A tyrosine on a short helix, with alanine, valine and cysteine close by, marked the largely nonpolar site on our target, a predicted esterase of the alpha/beta hydrolase fold from Chromobacterium violaceum. The binder was a nanobody of 122 residues. Nothing was measured: the structures and binding effects were all computed.

Target: MIAHSLGCIAVAHYAQCRPDRIAGALLVAPADVERAFVPAELMNFAPVPRHPLPFPSKIVASSNDPFCKTARAARLAGYWQAPITWLQHAGHINADSGHQQWEEGWPLLRQLAWRAQRHLESRTVASATG

Starting nanobody: QVQLVESGGGVVQAGGSLRLSCAASGSDSFPLVMAWYRQAPGNVRRLVAAIGFTGRTTNYEDSVRGRFTISRDNAENTVSLQMNSLKPEDTAIYYCNVIGFQPARGSVVPSWGQGTQVTVSS

The two are predicted to dock like this:
Amino acid sequence: MIAHSLGCIAVAHYAQCRPDRIAGALLVAPADVERAFVPAELMNFAPVPRHPLPFPSKIVASSNDPFCKTARAARLAGYWQAPITWLQHAGHINADSGHQQWEEGWPLLRQLAWRAQRHLESRTVASATG
Amino acid sequence: QVQLVESGGGVVQAGGSLRLSCAASGSDSFPLVMAWYRQAPGNVRRLVAAIGFTGRTTNYEDSVRGRFTISRDNAENTVSLQMNSLKPEDTAIYYCNVIGFQPARGSVVPSWGQGTQVTVSS
Repeated sequence: MIAHSLGCIAVAHYAQCRPDRIAGALLVAPADVERAFVPAELMNFAPVPRHPLPFPSKIVASSNDPFCKTARAARLAGYWQAPITWLQHAGHINADSGHQQWEEGWPLLRQLAWRAQRHLESRTVASATG
Repeated sequence: QVQLVESGGGVVQAGGSLRLSCAASGSDSFPLVMAWYRQAPGNVRRLVAAIGFTGRTTNYEDSVRGRFTISRDNAENTVSLQMNSLKPEDTAIYYCNVIGFQPARGSVVPSWGQGTQVTVSS
């Protein structure tokens, strides 16, 4: 699964209710819904979940994201136990920041898909032996 | 997308109360944020109140704070707006809004109700 911005926060909330529905997640440019002066429609995604995600995950964050400071993205990575990959000066990692055709994302997605496959296989083996 | 069914609108005298309700249904979206918007004649649609998945985070337009209360029932996937001390300026079409999570796409998508008229007479 690939999620961007507010979708990253949605994945974390959804995982609380349906952890079995996601095999792995690439979380691109998570929005900081707990920042000062957050738009009203984003405040209701707070508080963010503060526990490990129950599936393999990776955060891809930008050093100059206007919607999430680096310290806040690192804090999310700590809460979710999601390794973080930094892009320098990539803005919000969208079409406006020049990431409509994001070539660095394909290797990250492939790596995550491989880890998600290993996770599903381990869950299936444990179920069969357990 | 979720399908939204609104109820509870009507005509009421100033100082009165109404309770709006909105039921969300649909198999492909998880309702993360539920909200009420309103649109008075000649104006843009504006947020009235919103409530997050856990029910602990709420947000209100300043003009309704203390008079309106938003709540949700996650077992029934419903959102309600209790409107007390109604004023003529609360007259508007009230729209239910749900920000649904689509697991198949990894994205959030807004859904809107058809609107329900609230008219507050002097």

Numbering is sequential along each chain, with no antibody scheme. In the starting model, CDR3 laid F101 against target M1, A10, V11 and Y14, with P103 also on Y14, I99 on F45 and V108 on L6. CDR1 contributed F30, L32 and V33, and CDR2 added F53 and T57. Each step mutated the parent, meaning the best design so far.

The first step, F30Y, gave a seemingly weaker binder in the model. Both rings lay against target Y14 and C17, so the contacts did not explain the loss, though the added hydroxyl may have been awkward to accommodate. Phenylalanine stayed.

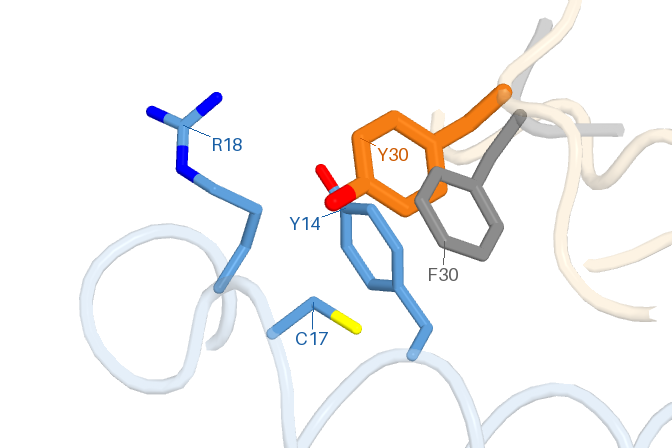
F30Y beside target Y14, C17 and R18, with the old side chain gray, the new one orange and target residues blue. Here and below, any dashes link polar atoms that lie close in one sampled model; the text counts only contacts that most of the models share.

F101Y was evaluated next, and the prediction was strongly unfavorable. The phenylalanine had nestled among target M1, A10, V11 and Y14, whereas the variant could not be placed reliably. Burying a hydroxyl in that greasy patch probably cost hydration with no hydrogen bond in return.

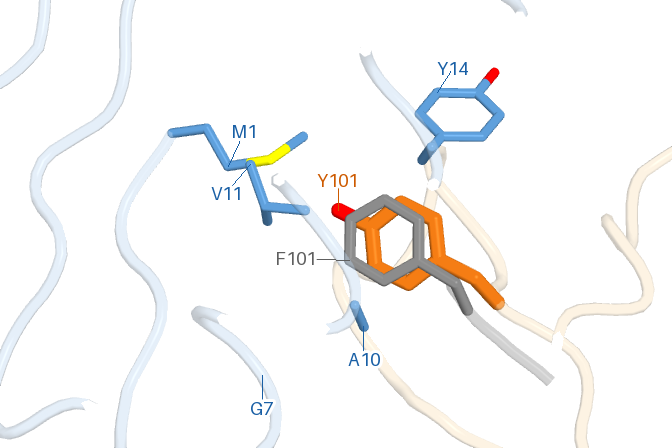
F101Y among target M1, G7, A10, V11 and Y14.

Set against the parent, P103D was far inferior in predicted binding. The proline ring had rested on target Y14, and with aspartate no dependable pose emerged. The mutation traded a nonpolar contact for a charge and freed the CDR3 backbone, either of which could have hurt.

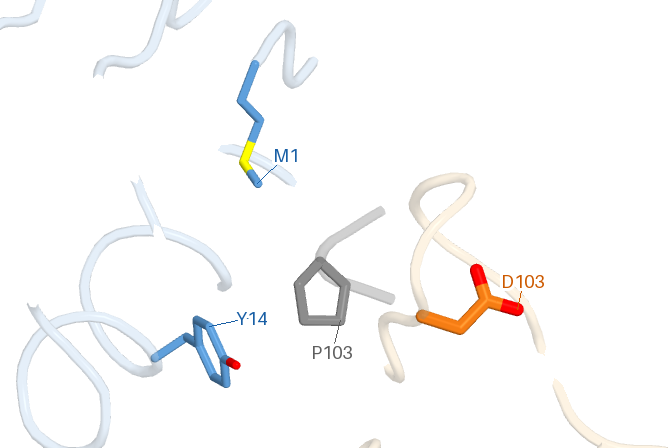
P103D laid onto the parent's pose, near target M1 and Y14.

For Q102P/A104S, the computed verdict was much worse binding. Neither original CDR3 residue had touched the target steadily, yet the variant's placement became uncertain. A change in loop shape around binder F101 and P103 seemed plausible, but neither mutation could be blamed alone.

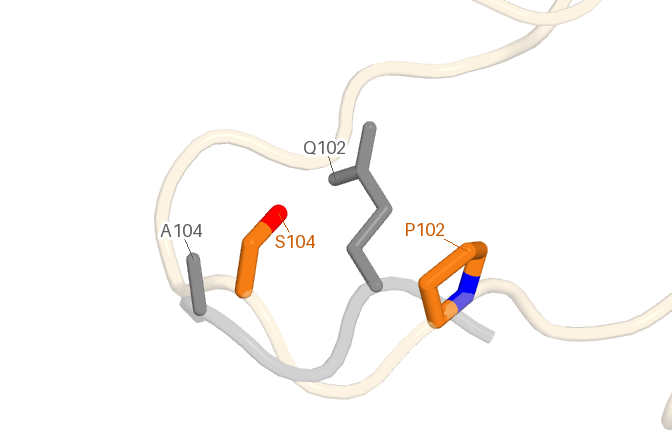
Q102P/A104S laid onto the parent's pose.

According to the prediction, I99Y bound better than the parent. Isoleucine had reached only target F45; tyrosine kept that contact and extended to E41, while binder A50 settled against target N44. The added reach may have helped in this background, and the variant became the parent.

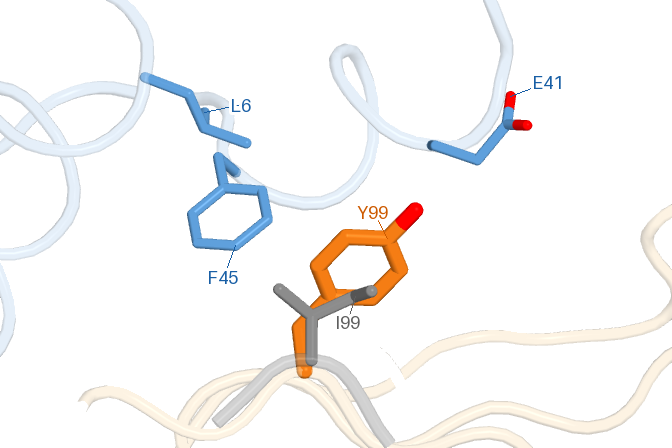
I99Y with target L6, E41 and F45.

R56G/Y99I appeared to leave modelled affinity lower. Position 56 in CDR2 made no lasting contact either way, while the restored isoleucine lost target E41 and only grazed F45. Binder T57 gained contacts with target N44 and A46, including a hydrogen bond to the A46 backbone, apparently without compensating. The loss fitted the previous step, although R56G may have shared in it, and both mutations were dropped.

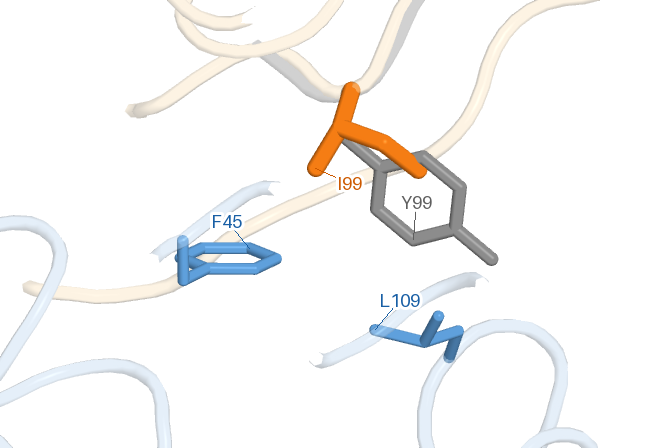
Y99I near target F45 and L109, with the parent laid onto the new pose.

Modelled in the complex, G52I looked a stronger binder. This CDR2 glycine had made no stable contact, whereas isoleucine leaned on target H13, presumably filling empty space beside the ring. It was carried forward along with Y99.

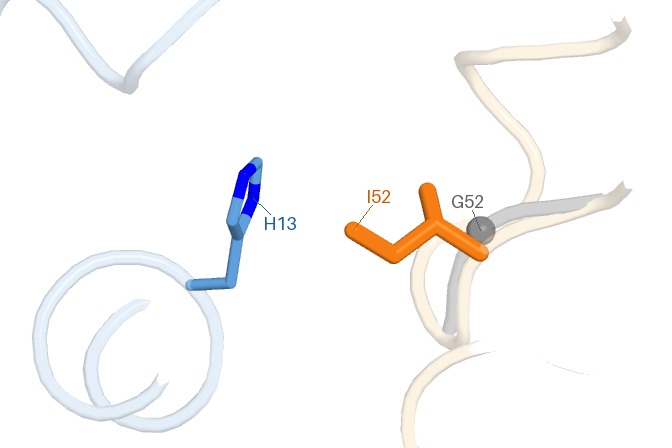
G52I beside target H13, with the parent laid onto the new pose.

The computed call on V109T was neutral. Neither side chain at this CDR3 position engaged the target consistently, which may be why a hydroxyl was tolerated. Neighbouring V108 picked up target A10 without evident benefit, and the parent stood.

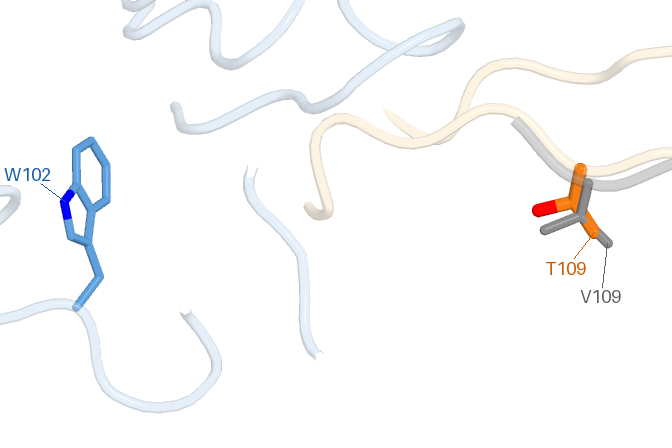
V109T with target W102.

Compared with the parent, T57R/Q102D was about indistinguishable in predicted binding. In CDR2, threonine had by now only brushed target N44, A46 and P47, and arginine lay properly against P47. Binder position 102 still had no steady partner. Neither mutation was kept from this step.

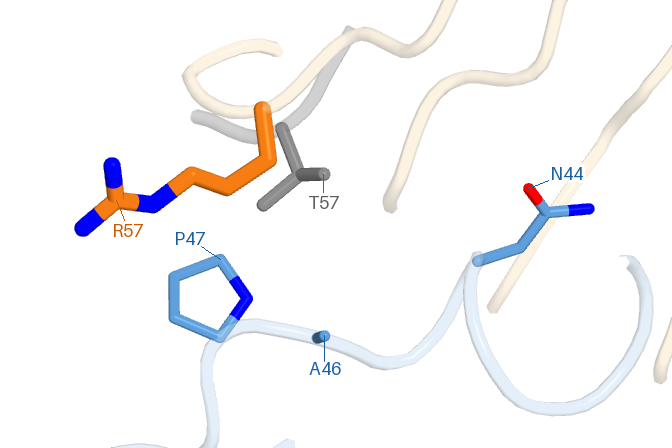
T57R near target N44, A46 and P47.

The verdict on F53V/T57R was improved binding in the model. The smaller valine retained the contact with target C17, and arginine again rested on P47. Since T57R had brought no gain alongside Q102D, valine may have fitted better, but neither mutation was tested alone. The pair entered the parent together.

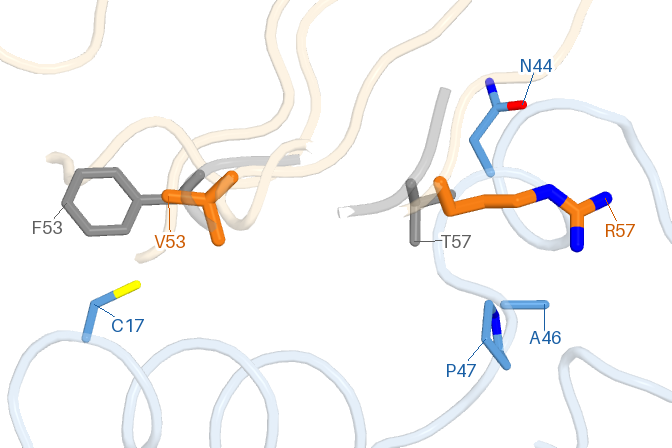
F53V/T57R with target C17, N44, A46 and P47.

L32K/V108K was predicted to bind far worse than this parent. Binder L32 had been enclosed by target A10, H13, Y14 and F45, and V108 had covered L6; with the lysines, no convincing pose remained. Putting charges on these mostly nonpolar surfaces was the likely cost, though their shares could not be separated.

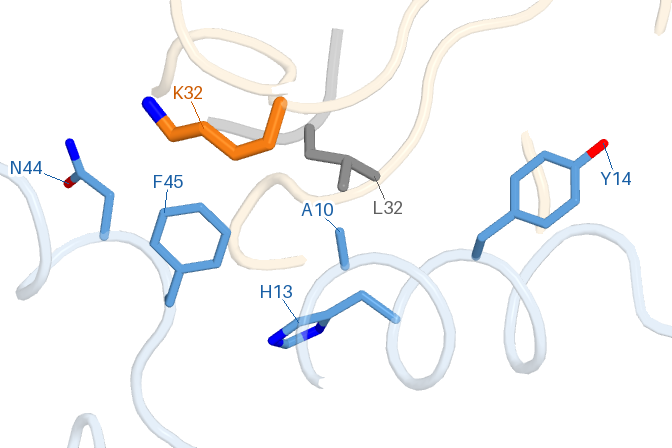
L32K among target A10, H13, Y14, N44 and F45.

G106R seemed to lower the computed affinity. The CDR3 glycine had skimmed target M1 through H4 and G7. Arginine pressed against M1 and I2, but binder Y99 lost a contact it had acquired with target L6. The bulk perhaps displaced the loop, and glycine was retained.

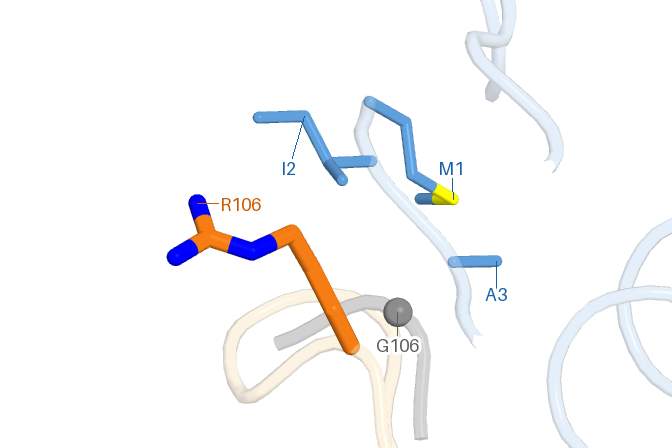
G106R beside target M1, I2 and A3.

The V33N variant came out of the modelling as a much weaker binder. This CDR1 valine had sat against target N44 and F45, and asparagine left the pose unresolved. A polar amide was probably a poor replacement for methyl groups beside the aromatic ring.

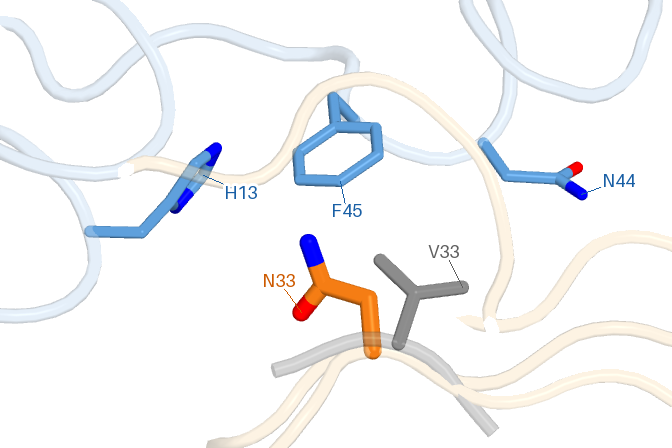
V33N laid onto the parent's pose, near target H13, N44 and F45.

When Y99V was assessed, the predicted effect was neutral. Valine held target F45 but gave up L6 and E41, so tyrosine's wider reach appeared dispensable in this parent. The contacts did not explain why tyrosine had beaten isoleucine yet only matched valine, although CDR2 had changed in between. Y99 stayed.

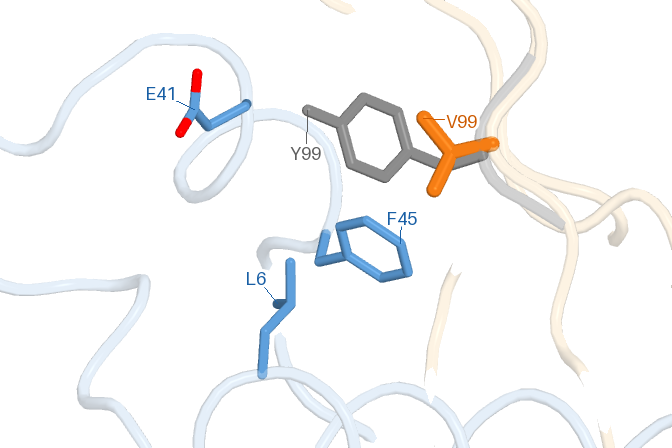
Y99V with target L6, E41 and F45.

Against the parent, F30S/P103T was markedly inferior in computed binding. Binder F30 had covered target Y14, C17 and R18, and P103 had also met Y14; the variant found no trustworthy placement. Replacing both of these tyrosine partners with small polar residues probably undid the packing, though neither loss was isolated.

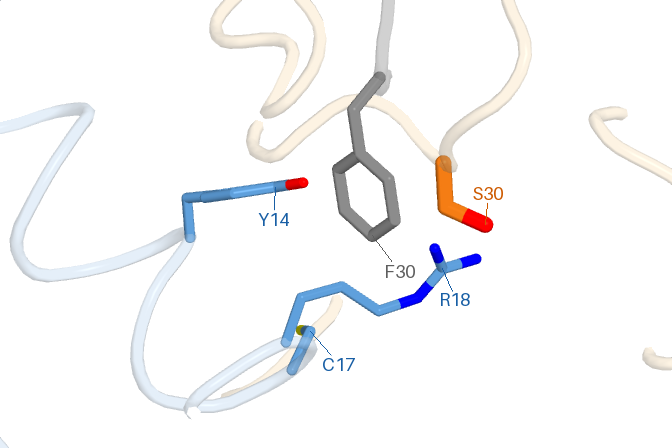
F30S laid onto the parent's pose, near target Y14, C17 and R18.

The best design overall carried G52I/F53V/T57R/I99Y. It was predicted to bind far better than the start, with a confidently modelled interface.

Final nanobody: QVQLVESGGGVVQAGGSLRLSCAASGSDSFPLVMAWYRQAPGNVRRLVAAIIVTGRRTNYEDSVRGRFTISRDNAENTVSLQMNSLKPEDTAIYYCNVYGFQPARGSVVPSWGQGTQVTVSS

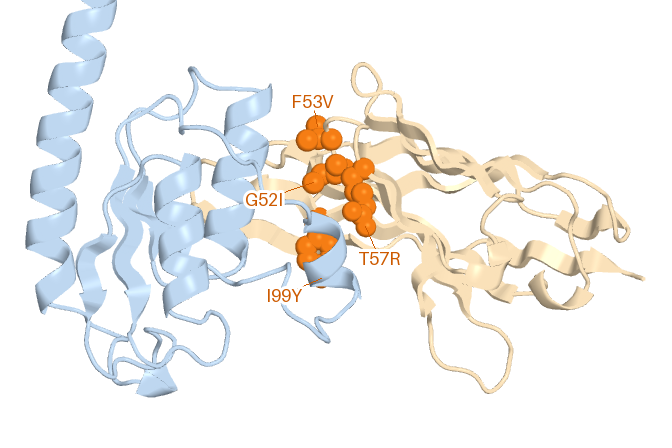
The final complex, with the target pale blue, the binder pale orange and side chains that differ from the start as orange spheres.

Taken together, the predictions favored a nonpolar cover for the target helix bearing A10, V11, H13, Y14 and C17. On the binder, that meant phenylalanines at 30 and 101, leucine at 32, proline at 103 and isoleucine rather than glycine at 52. Target F45 was suited by valine at binder position 33 and by tyrosine at 99, where valine did about as well in the final background. V53 and R57 were favored as a pair, against target C17 and P47, while V108 covered target L6.

The main thing to avoid, by these predictions, was polarity or charge in that core, even a single hydroxyl on F30 or F101. CDR3 also fared better with glycine than arginine at 106, and without Q102P/A104S, so residues making little contact were not automatically free to change. Polar substitutions were tolerated outside the core, at binder positions 57, 102 and 109.